The target is a DUF2007 domain-containing protein from an Acidimicrobiia bacterium.

Target sequence, possibly one domain of the protein: MSDDIVEIARYFNIIEGEVACAQLRAEGINAYLKTDNAGGVHPELNFTRGARLMVLAADEERATQIVEAE

Starting nanobody, numbered sequentially along the chain: QVQLQESGGGLVQAGGSLRLSCTVSGRLPSASALGWFRQAAGKGREFVAAMFVGSEKTYHTDSVKGRFTISKDSAKNTMYLQMNSLKPEDTAVYYCAHDPYYGDPTIEERYENWGQGTQVTVSS

Predicted structure:
């Protein structure tokens, strides 16, 4: 079982990412949002680079199904 | 970094078929999308078709519905565009691209990685 951390989705709007992250956590998945703000030098650019939804590789398939559910 | 390479373009007579390929180097997030766009000479680039990486959900612009089919072979890291019943107005440079964002994959501005393009020319 892989312990690697993988990105399963990216959200242009960080609020959408926060909702998705909360959904995964409510389902018992260890999830967090990662912002890639050029090493912290340009924080004003965070929303243009999106919020990356990160999970364990072992949870990738289940997490993706939850995020994409209709 | 993700790299995309198109192939399969060429010259074909109206009514003919071509299959375009887009080979992906690198890992793509499962809730992201791969898409095809095209640009005719003197025109803006327009959306053709897209699909999500981790699912079978597909999108086609109206003018190609029923004629073009997008698909993928995950074992080969390759996306395809099967183009049937080709018309002269399908003549364009075709690009494959990756949309890293979860959302509407028909929106060109969300796509961040682009292939070099492959020319498709449909003669009458």
């Amino acid at each position: 079982m892989s312990d690697d951390i993988v990105e399963i989705a990216r959200y242009f709007n960080i609020i959408e990412g926060e909702v998705a992250c909360a959904q995964l956590r409510a389902e018992g998945i260890n999830a967090y949002l990662k912002t890639d703000n050029a090493g912290g030098v340009h924080p004003e650019l965070n929303f243009t680079r999106g919020a990356r939804l990160m999970v364990l590789a072992a949870d990738e398939e289940r997490a993706t199904q939850i995020v994409e559910a209709e | 970094q993700v790299q995309l390479q198109e192939s399969g373009g060429g010259l074909v007579q109206a009514g003919g078929s071509l299959r375009l390929s887009c080979t992906v180097s690198g890992r793509l997030p499962s809730a992201s999308a791969l898409g095809w766009f095209r640009q005719a000479a003197g025109k803006g680039r327009e959306f053709v078709a897209a699909m999500f990486v981790g699912s079978e959900k597909t999108y086609h612009t109206d003018s190609v519905k029923g004629r073009f089919t997008i698909s993928k072979d995950s074992a080969k890291n390759t996306m395809y565009l099967q183009m049937n019943s080709l018309k002269p107005e399908d003549t364009a440079v075709y690009y494959c691209a990756h949309d890293p964002y979860y959302g509407d994959p028909t929106i060109e501005e969300r796509y961040e990685n682009w292939g070099q393009g492959t020319q498709v020319t449909v003669s009458s």

All structures and changes in binding described here come from a computer model, and none has been measured experimentally.

## Step 1: Positions 57 and 101

Swapping K to M at position 57 and Y to Q at position 101 gives much lower predicted affinity, and the model cannot place the variant reliably. In the starting nanobody, K57 of CDR2 has no consistent contact, whereas Y101 of CDR3 lies against the target's R10, Y11 and F12. Losing that broad ring is the likelier cause, though the swaps are not separated. The starting design remains the incumbent, the best so far.

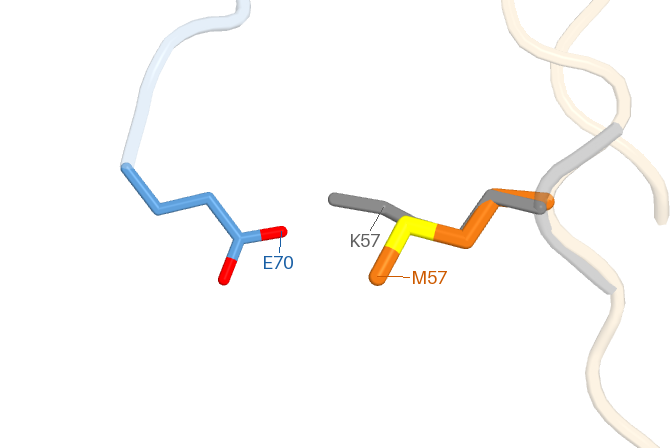
K to M at position 57 near target E70, overlaid on the earlier pose, with the old side chain gray, the new one orange and target residues blue. These views use one predicted model apiece and draw its polar contacts as dashes; the description keeps to bonds found in a majority of the models.

## Step 2: Positions 30 and 32

With S to T at position 30 and S to F at position 32, both in CDR1, the nanobody is predicted to bind worse. S30 touches and hydrogen-bonds to the target's T64, while S32 only grazes the target's I8. Both replacements add bulk and may crowd the loop, but the variant's pose is too uncertain to tell.

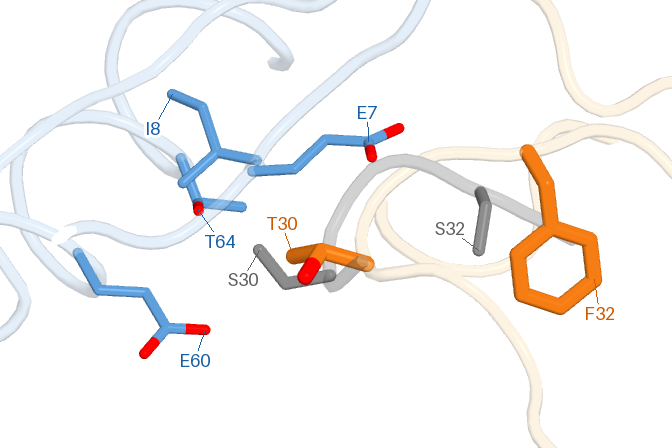
S to T at position 30 and S to F at position 32, with target E7, I8, E60 and T64.

## Step 3: Position 31

A to N at position 31 lowers predicted affinity and leaves no dependable pose. A31 of CDR1 forms a backbone-to-backbone hydrogen bond with the target's I8 and rests against its A9. Such a close approach to a strand plausibly suits a methyl group better than a larger, polar amide.

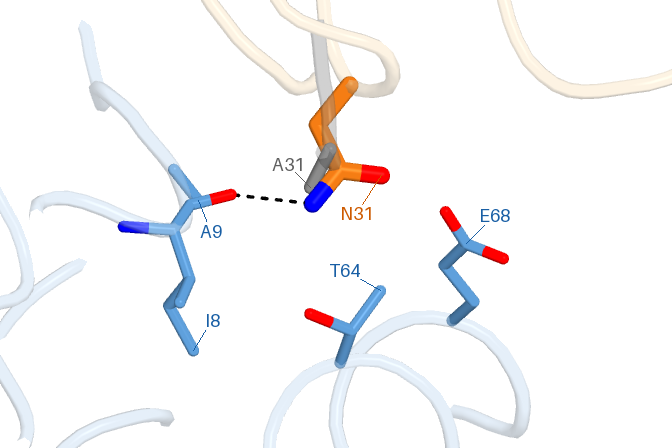
A to N at position 31, with target I8, A9, T64 and E68.

## Step 4: Positions 27 and 100

The pair R to P at position 27 and P to V at position 100 makes binding less likely, by the model, which finds no clear placement. R27 of CDR1 touches the target's V6, hydrogen-bonds to the backbone of E7 and forms a salt bridge with E60. Proline can supply neither polar interaction. In CDR3, replacing P100 may also loosen the loop where it meets the target's R10.

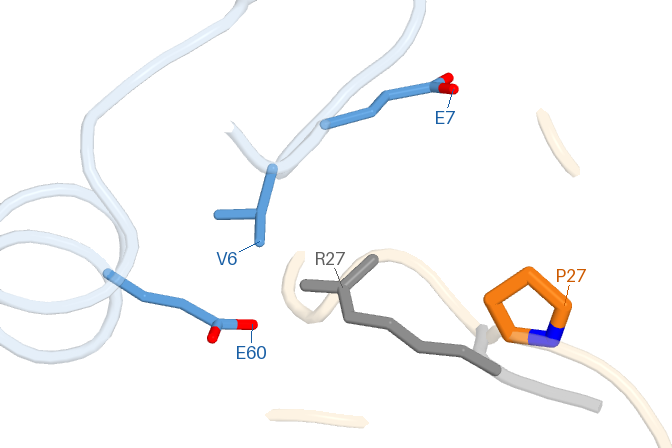
R to P at position 27, with target V6, E7 and E60.

## Step 5: Position 29

Predicted affinity increases with P to I at position 29. The CDR1 proline touches the target's E7 and I8, and isoleucine extends this contact along the strand to A9 and R10. Its branched hydrocarbon probably covers the strand more fully.

Other contacts shift too. The nanobody's A31 now touches the target's E68, and the backbone of its S55 hydrogen-bonds to that residue. R27 loses its packing against target V6, and S30 its hydrogen bond to target T64. This variant becomes the incumbent.

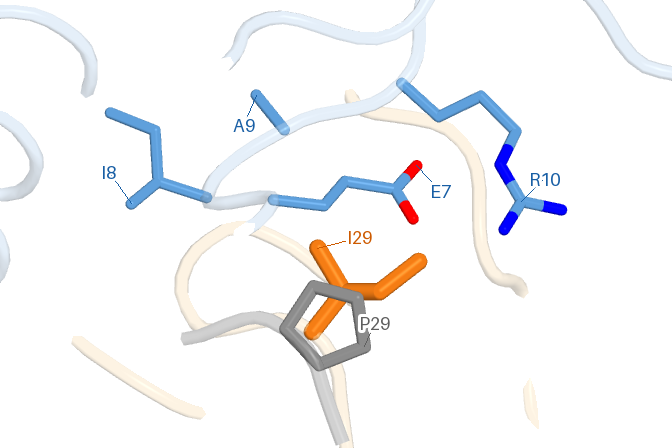
P to I at position 29, with target E7, I8, A9 and R10.

## Step 6: Positions 101 and 110

Combining Y to R at position 101 with R to Y at position 110 sharply reduces predicted affinity, and no reliable pose emerges. The incumbent's Y101 covers the target's R10, Y11 and F12 and hydrogen-bonds to the backbone of T48, while R110, also in CDR3, only brushes target F12. Arginine at 101 removes a ring and could bring positive charge close to the target's R10, making it the more suspect swap.

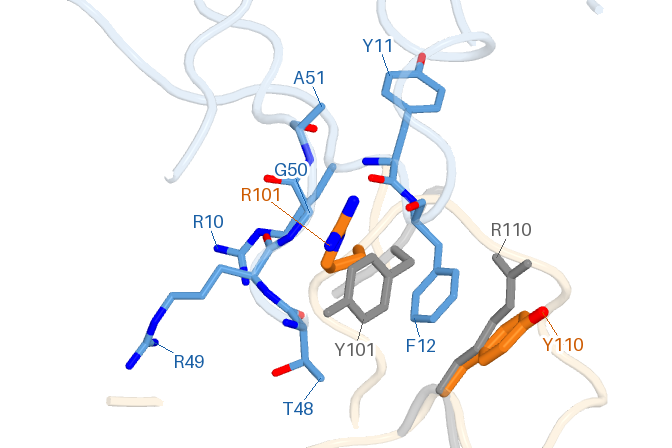
Y to R at position 101 and R to Y at position 110, overlaid on the earlier pose, with target R10, Y11, F12 and T48 to A51.

## Step 7: Position 112

After E to G at position 112, the nanobody is predicted to bind far worse. This CDR3 glutamate forms a salt bridge with the target's R10 in the starting design, but in the incumbent it only skims R10 and T48. Glycine makes no lasting contact, and the nanobody's I29 also loses touch with target R10. These small changes hardly explain the drop. The negative charge may matter at a distance, or glycine may make the loop too flexible.

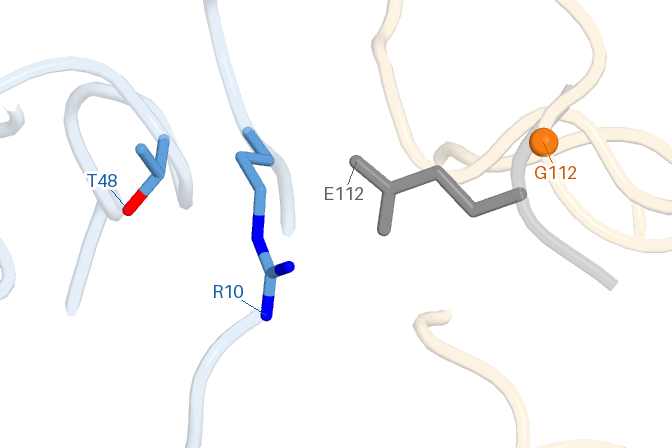
E to G at position 112, with target R10 and T48.

## Step 8: Position 55

S to P at position 55 makes binding much less likely, by the model, and the pose becomes uncertain. S55 of CDR2 hydrogen-bonds through its backbone to the target's E68. Proline has no backbone NH to donate and restricts the chain's shape, so it could remove that bond, distort the loop, or both.

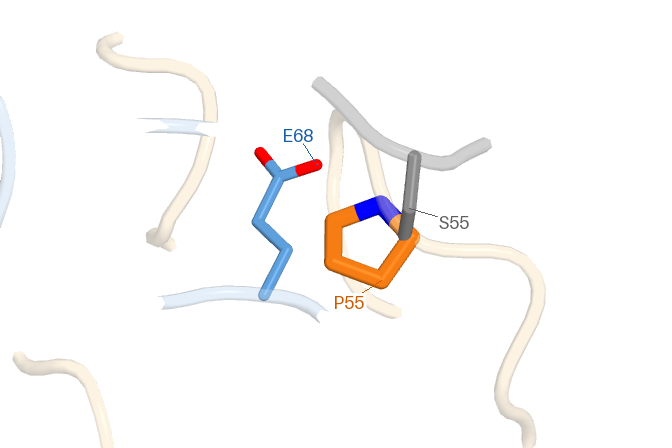
S to P at position 55, with target E68.

## Step 9: Positions 30 and 110

Predicted affinity decreases with S to N at position 30 and R to G at position 110. The incumbent's S30 touches the target's I8 and T64 and hydrogen-bonds to E60. Asparagine gives up I8 but bonds to both E60 and T64. Meanwhile, G110 loses arginine's faint contact with target F12, and A31 separates from target E68. An added hydrogen bond does not ensure a better design, although neither swap can be blamed alone.

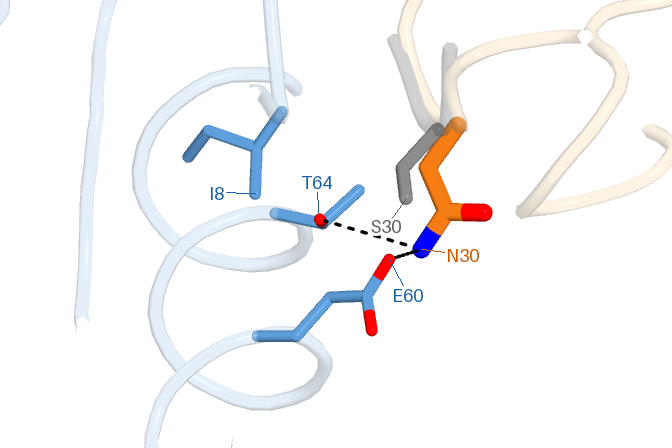
S to N at position 30, with target I8, E60 and T64.

## Step 10: Positions 29 and 55

A variant carrying I to H at position 29 and S to Y at position 55 is predicted to bind much worse and cannot be placed with confidence. Histidine substitutes a flat, polar ring for the hydrocarbon lying along the target's E7 to R10. Tyrosine adds bulk where the CDR2 backbone approaches the target's E68. Either could spoil the fit.

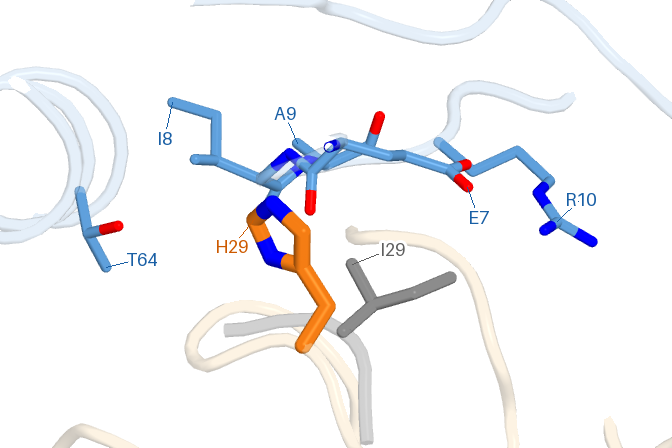
I to H at position 29, overlaid on the earlier pose, with target E7 to R10 and T64.

## Step 11: Positions 27 and 102

R to V at position 27 together with Y to N at position 102 gives far lower predicted affinity and no settled pose. By now R27 has only a glancing contact with the target's V6. Y102 of CDR3 does much more: its backbone hydrogen-bonds to that of target R10, and it nestles against target Y11, V67 and E68, bridging strand and helix. Asparagine is probably too small to fill that space.

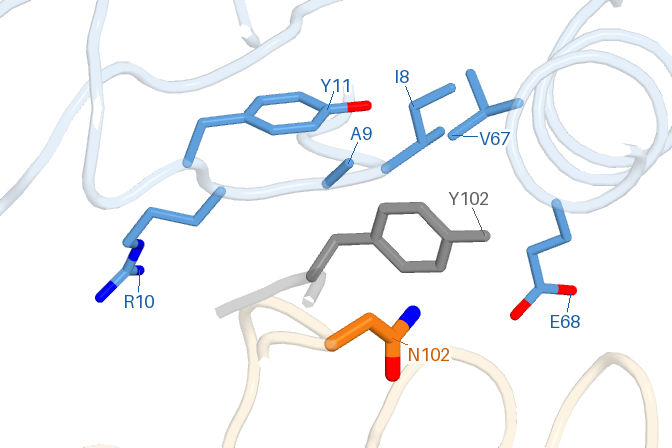
Y to N at position 102, overlaid on the earlier pose, with target I8 to Y11, V67 and E68.

## Step 12: Positions 31 and 102

Swapping A to I at position 31 and Y to L at position 102 causes a large fall in predicted affinity, again without a trustworthy pose. Isoleucine may crowd the spot where A31 meets the target's I8, A9 and E68. Leucine keeps position 102 hydrophobic, but offers the target's Y11, V67 and E68 neither a flat ring nor a hydroxyl. The two effects cannot be disentangled.

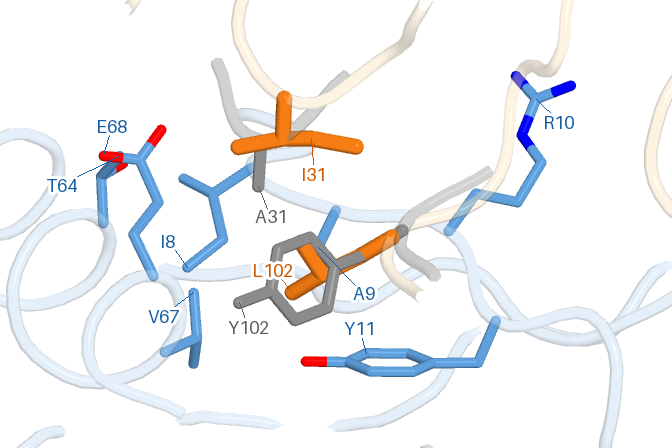
A to I at position 31 and Y to L at position 102, with target I8 to Y11, T64, V67 and E68.

## Step 13: Positions 30 and 110

With S to G at position 30 and R to Y at position 110, the nanobody is predicted to bind better. Glycine gives up serine's contacts with the target's I8, E60 and T64 and only grazes E68. Tyrosine settles against the target's F12, which arginine merely brushed. Elsewhere, I29 leaves target R10, A31 loses its backbone bond to target I8, and S55 loses its bond to target E68.

Aromatic packing against F12 may outweigh these losses, though the gain belongs to the pair. The result also strengthens the suspicion that position 101 caused the drop in step 6. Both swaps enter the incumbent.

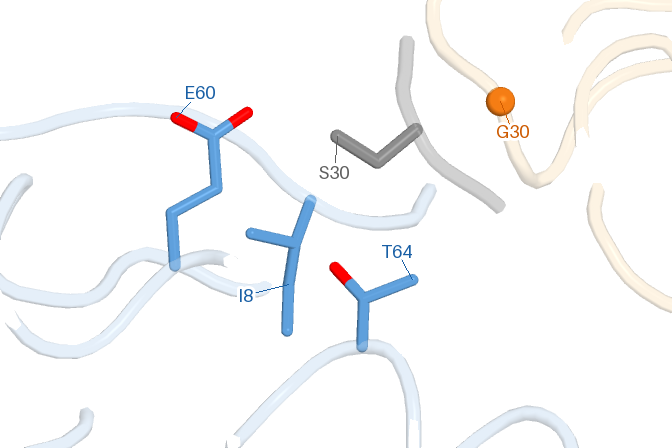
S to G at position 30, with target I8, E60 and T64.

## Step 14: Position 102

Y to F at position 102 makes predicted affinity much lower. Phenylalanine keeps the backbone bond to the target's R10 and still lies against Y11, V67 and E68, so the contacts do not explain the result. The only chemical difference is the hydroxyl, which appears to matter despite having no identified bonding partner.

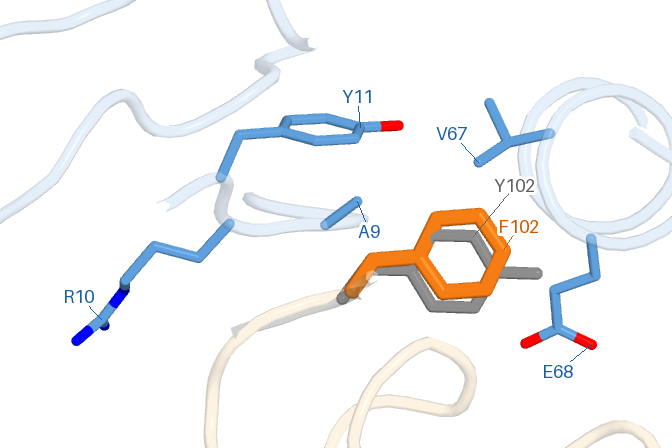
Y to F at position 102, with target A9, R10, Y11, V67 and E68.

## Step 15: Position 101

Y to F at position 101 leaves predicted affinity essentially unchanged. Phenylalanine preserves the contacts with the target's R10, Y11 and F12 and adds one with R49. Here the ring seems sufficient and the hydroxyl dispensable, in contrast to the neighboring position. The incumbent keeps Y101.

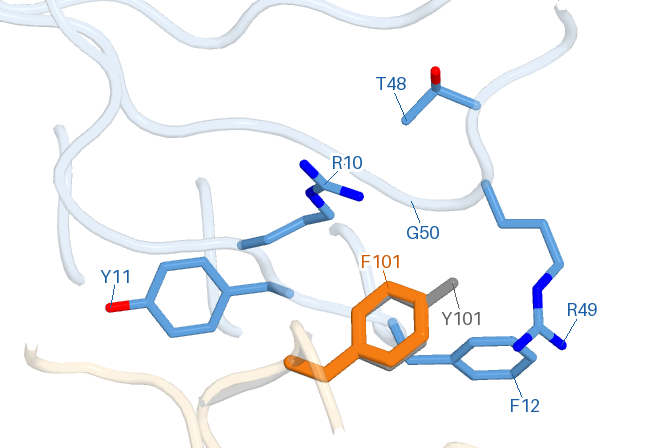
Y to F at position 101, with target R10, Y11, F12, T48, R49 and G50.

## Step 16: Positions 29 and 102

The combination of I to T at position 29 and Y to F at position 102 is far less likely to bind, by the model, and has no well-defined pose. Threonine is smaller and more polar than the isoleucine resting on the target's E7 and A9. However, F102, at the site beside target Y11, V67 and E68, produces a large drop by itself in step 14, so little can be concluded about threonine.

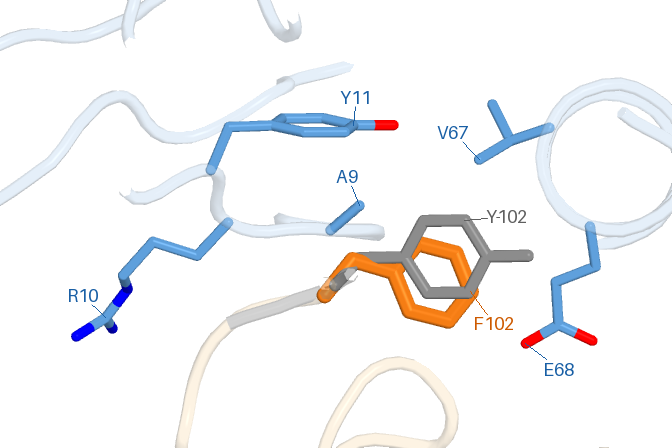
Y to F at position 102, overlaid on the earlier pose, with target A9, R10, Y11, V67 and E68.

## Step 17: Positions 30 and 101

Predicted affinity is higher with G to N at position 30 and Y to F at position 101. N30 lightly touches the target's T64 as well as E68. F101 again adds target R49 to its contacts with R10, Y11 and F12, and the backbone of the nanobody's E109 gains a hydrogen bond to R49.

Since F101 alone makes no clear difference, N30 appears to contribute, either itself or in combination, though its faint contacts do not show how. Asparagine here is also part of the drop in step 9, so its value may depend on the surrounding residues. Both swaps are carried forward.

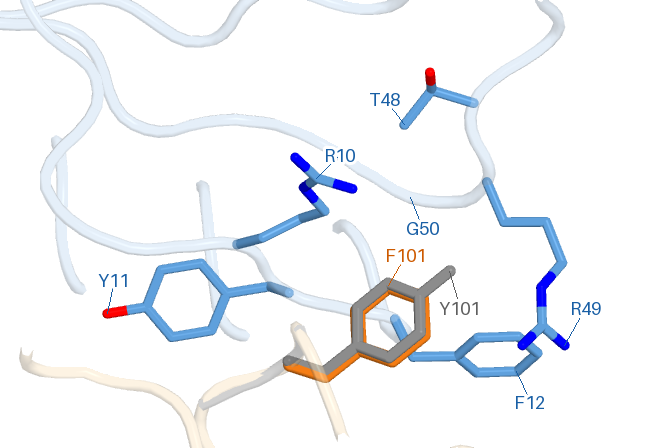
Y to F at position 101, with target R10, Y11, F12, T48, R49 and G50.

## Step 18: Positions 101 and 112

F to L at position 101 with E to W at position 112 decreases predicted affinity steeply, leaving the pose unresolved. In the incumbent, F101 covers the target's R10, Y11, F12 and R49, and E112 lies against R49 and forms a salt bridge with it. Leucine removes the flat aromatic face and tryptophan removes the complementary charge, so both swaps could weaken the hold on this arginine.

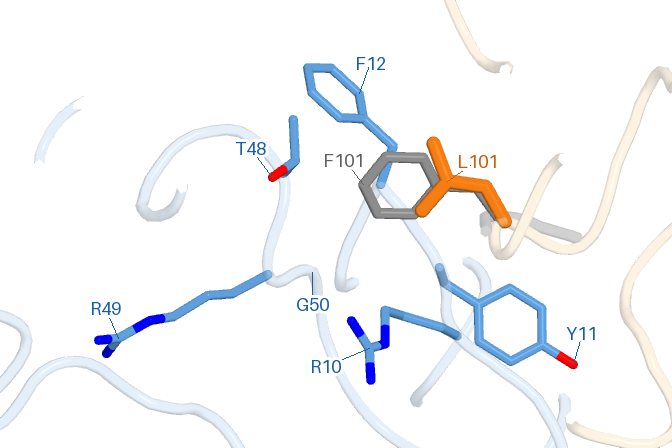
F to L at position 101, with target R10, Y11, F12, T48, R49 and G50.

## Step 19: Positions 31 and 101

Following A to F at position 31 and F to G at position 101, the nanobody is predicted to bind far worse, with no convincing placement. A bulky ring replaces the methyl group beside the target's A9, while the ring against the target's R10, Y11, F12 and R49 disappears. Crowding at the first site and a gap at the second are both plausible. The incumbent stands.

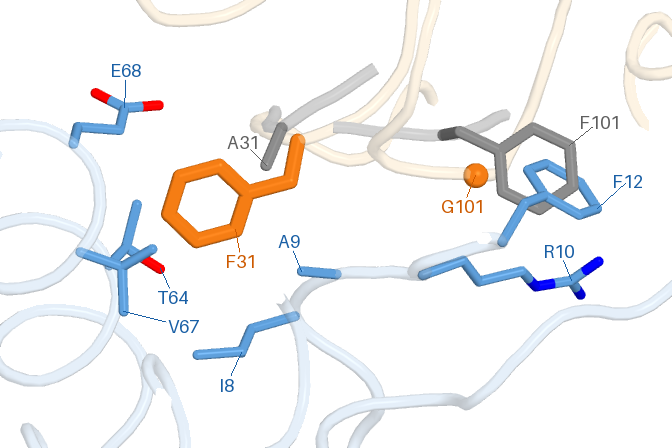
A to F at position 31 and F to G at position 101, with target I8, A9, R10, F12, T64, V67 and E68.

## What the predictions favor

The best design is the one from step 17, which has a confidently modelled interface and is predicted to bind far better than the start. Its net swaps are P to I at position 29, S to N at position 30, Y to F at position 101 and R to Y at position 110.

Final sequence: QVQLQESGGGLVQAGGSLRLSCTVSGRLINASALGWFRQAAGKGREFVAAMFVGSEKTYHTDSVKGRFTISKDSAKNTMYLQMNSLKPEDTAVYYCAHDPFYGDPTIEEYYENWGQGTQVTVSS

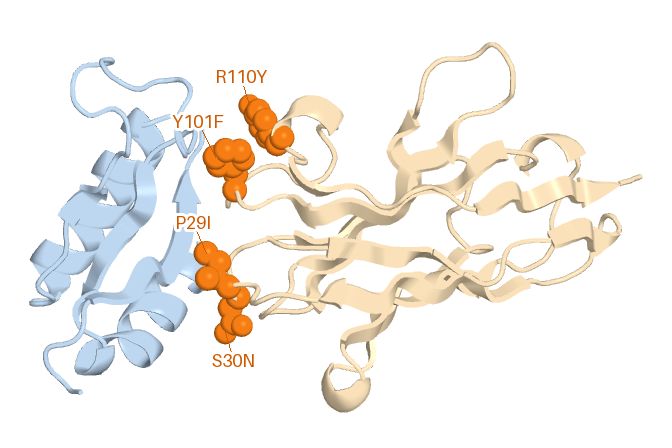
The final complex, with the target pale blue, the nanobody pale orange and side chains that differ from the start as orange spheres.

The predictions favor an interface carried mainly by aromatic residues in CDR3. Position 102 calls for tyrosine, hydroxyl included, with its backbone bonded to the target's R10 and its ring against Y11, V67 and E68. Position 101 accepts phenylalanine or tyrosine over the target's R10, Y11 and F12. P100 also touches target R10, and Y110 adds a ring against target F12, although its benefit is never isolated. Glutamate is favored at 112, where it pairs with the target's R49, an arginine also held by the backbone of the nanobody's E109.

In CDR1, the model prefers isoleucine at 29 and a small alanine at 31, both lying along the target strand around A9. Position 30 depends on context, and more hydrogen bonds there need not help. The changes to avoid, on these predictions, are removing the ring at 101, replacing Y102 or E112, enlarging A31 and putting proline at 55.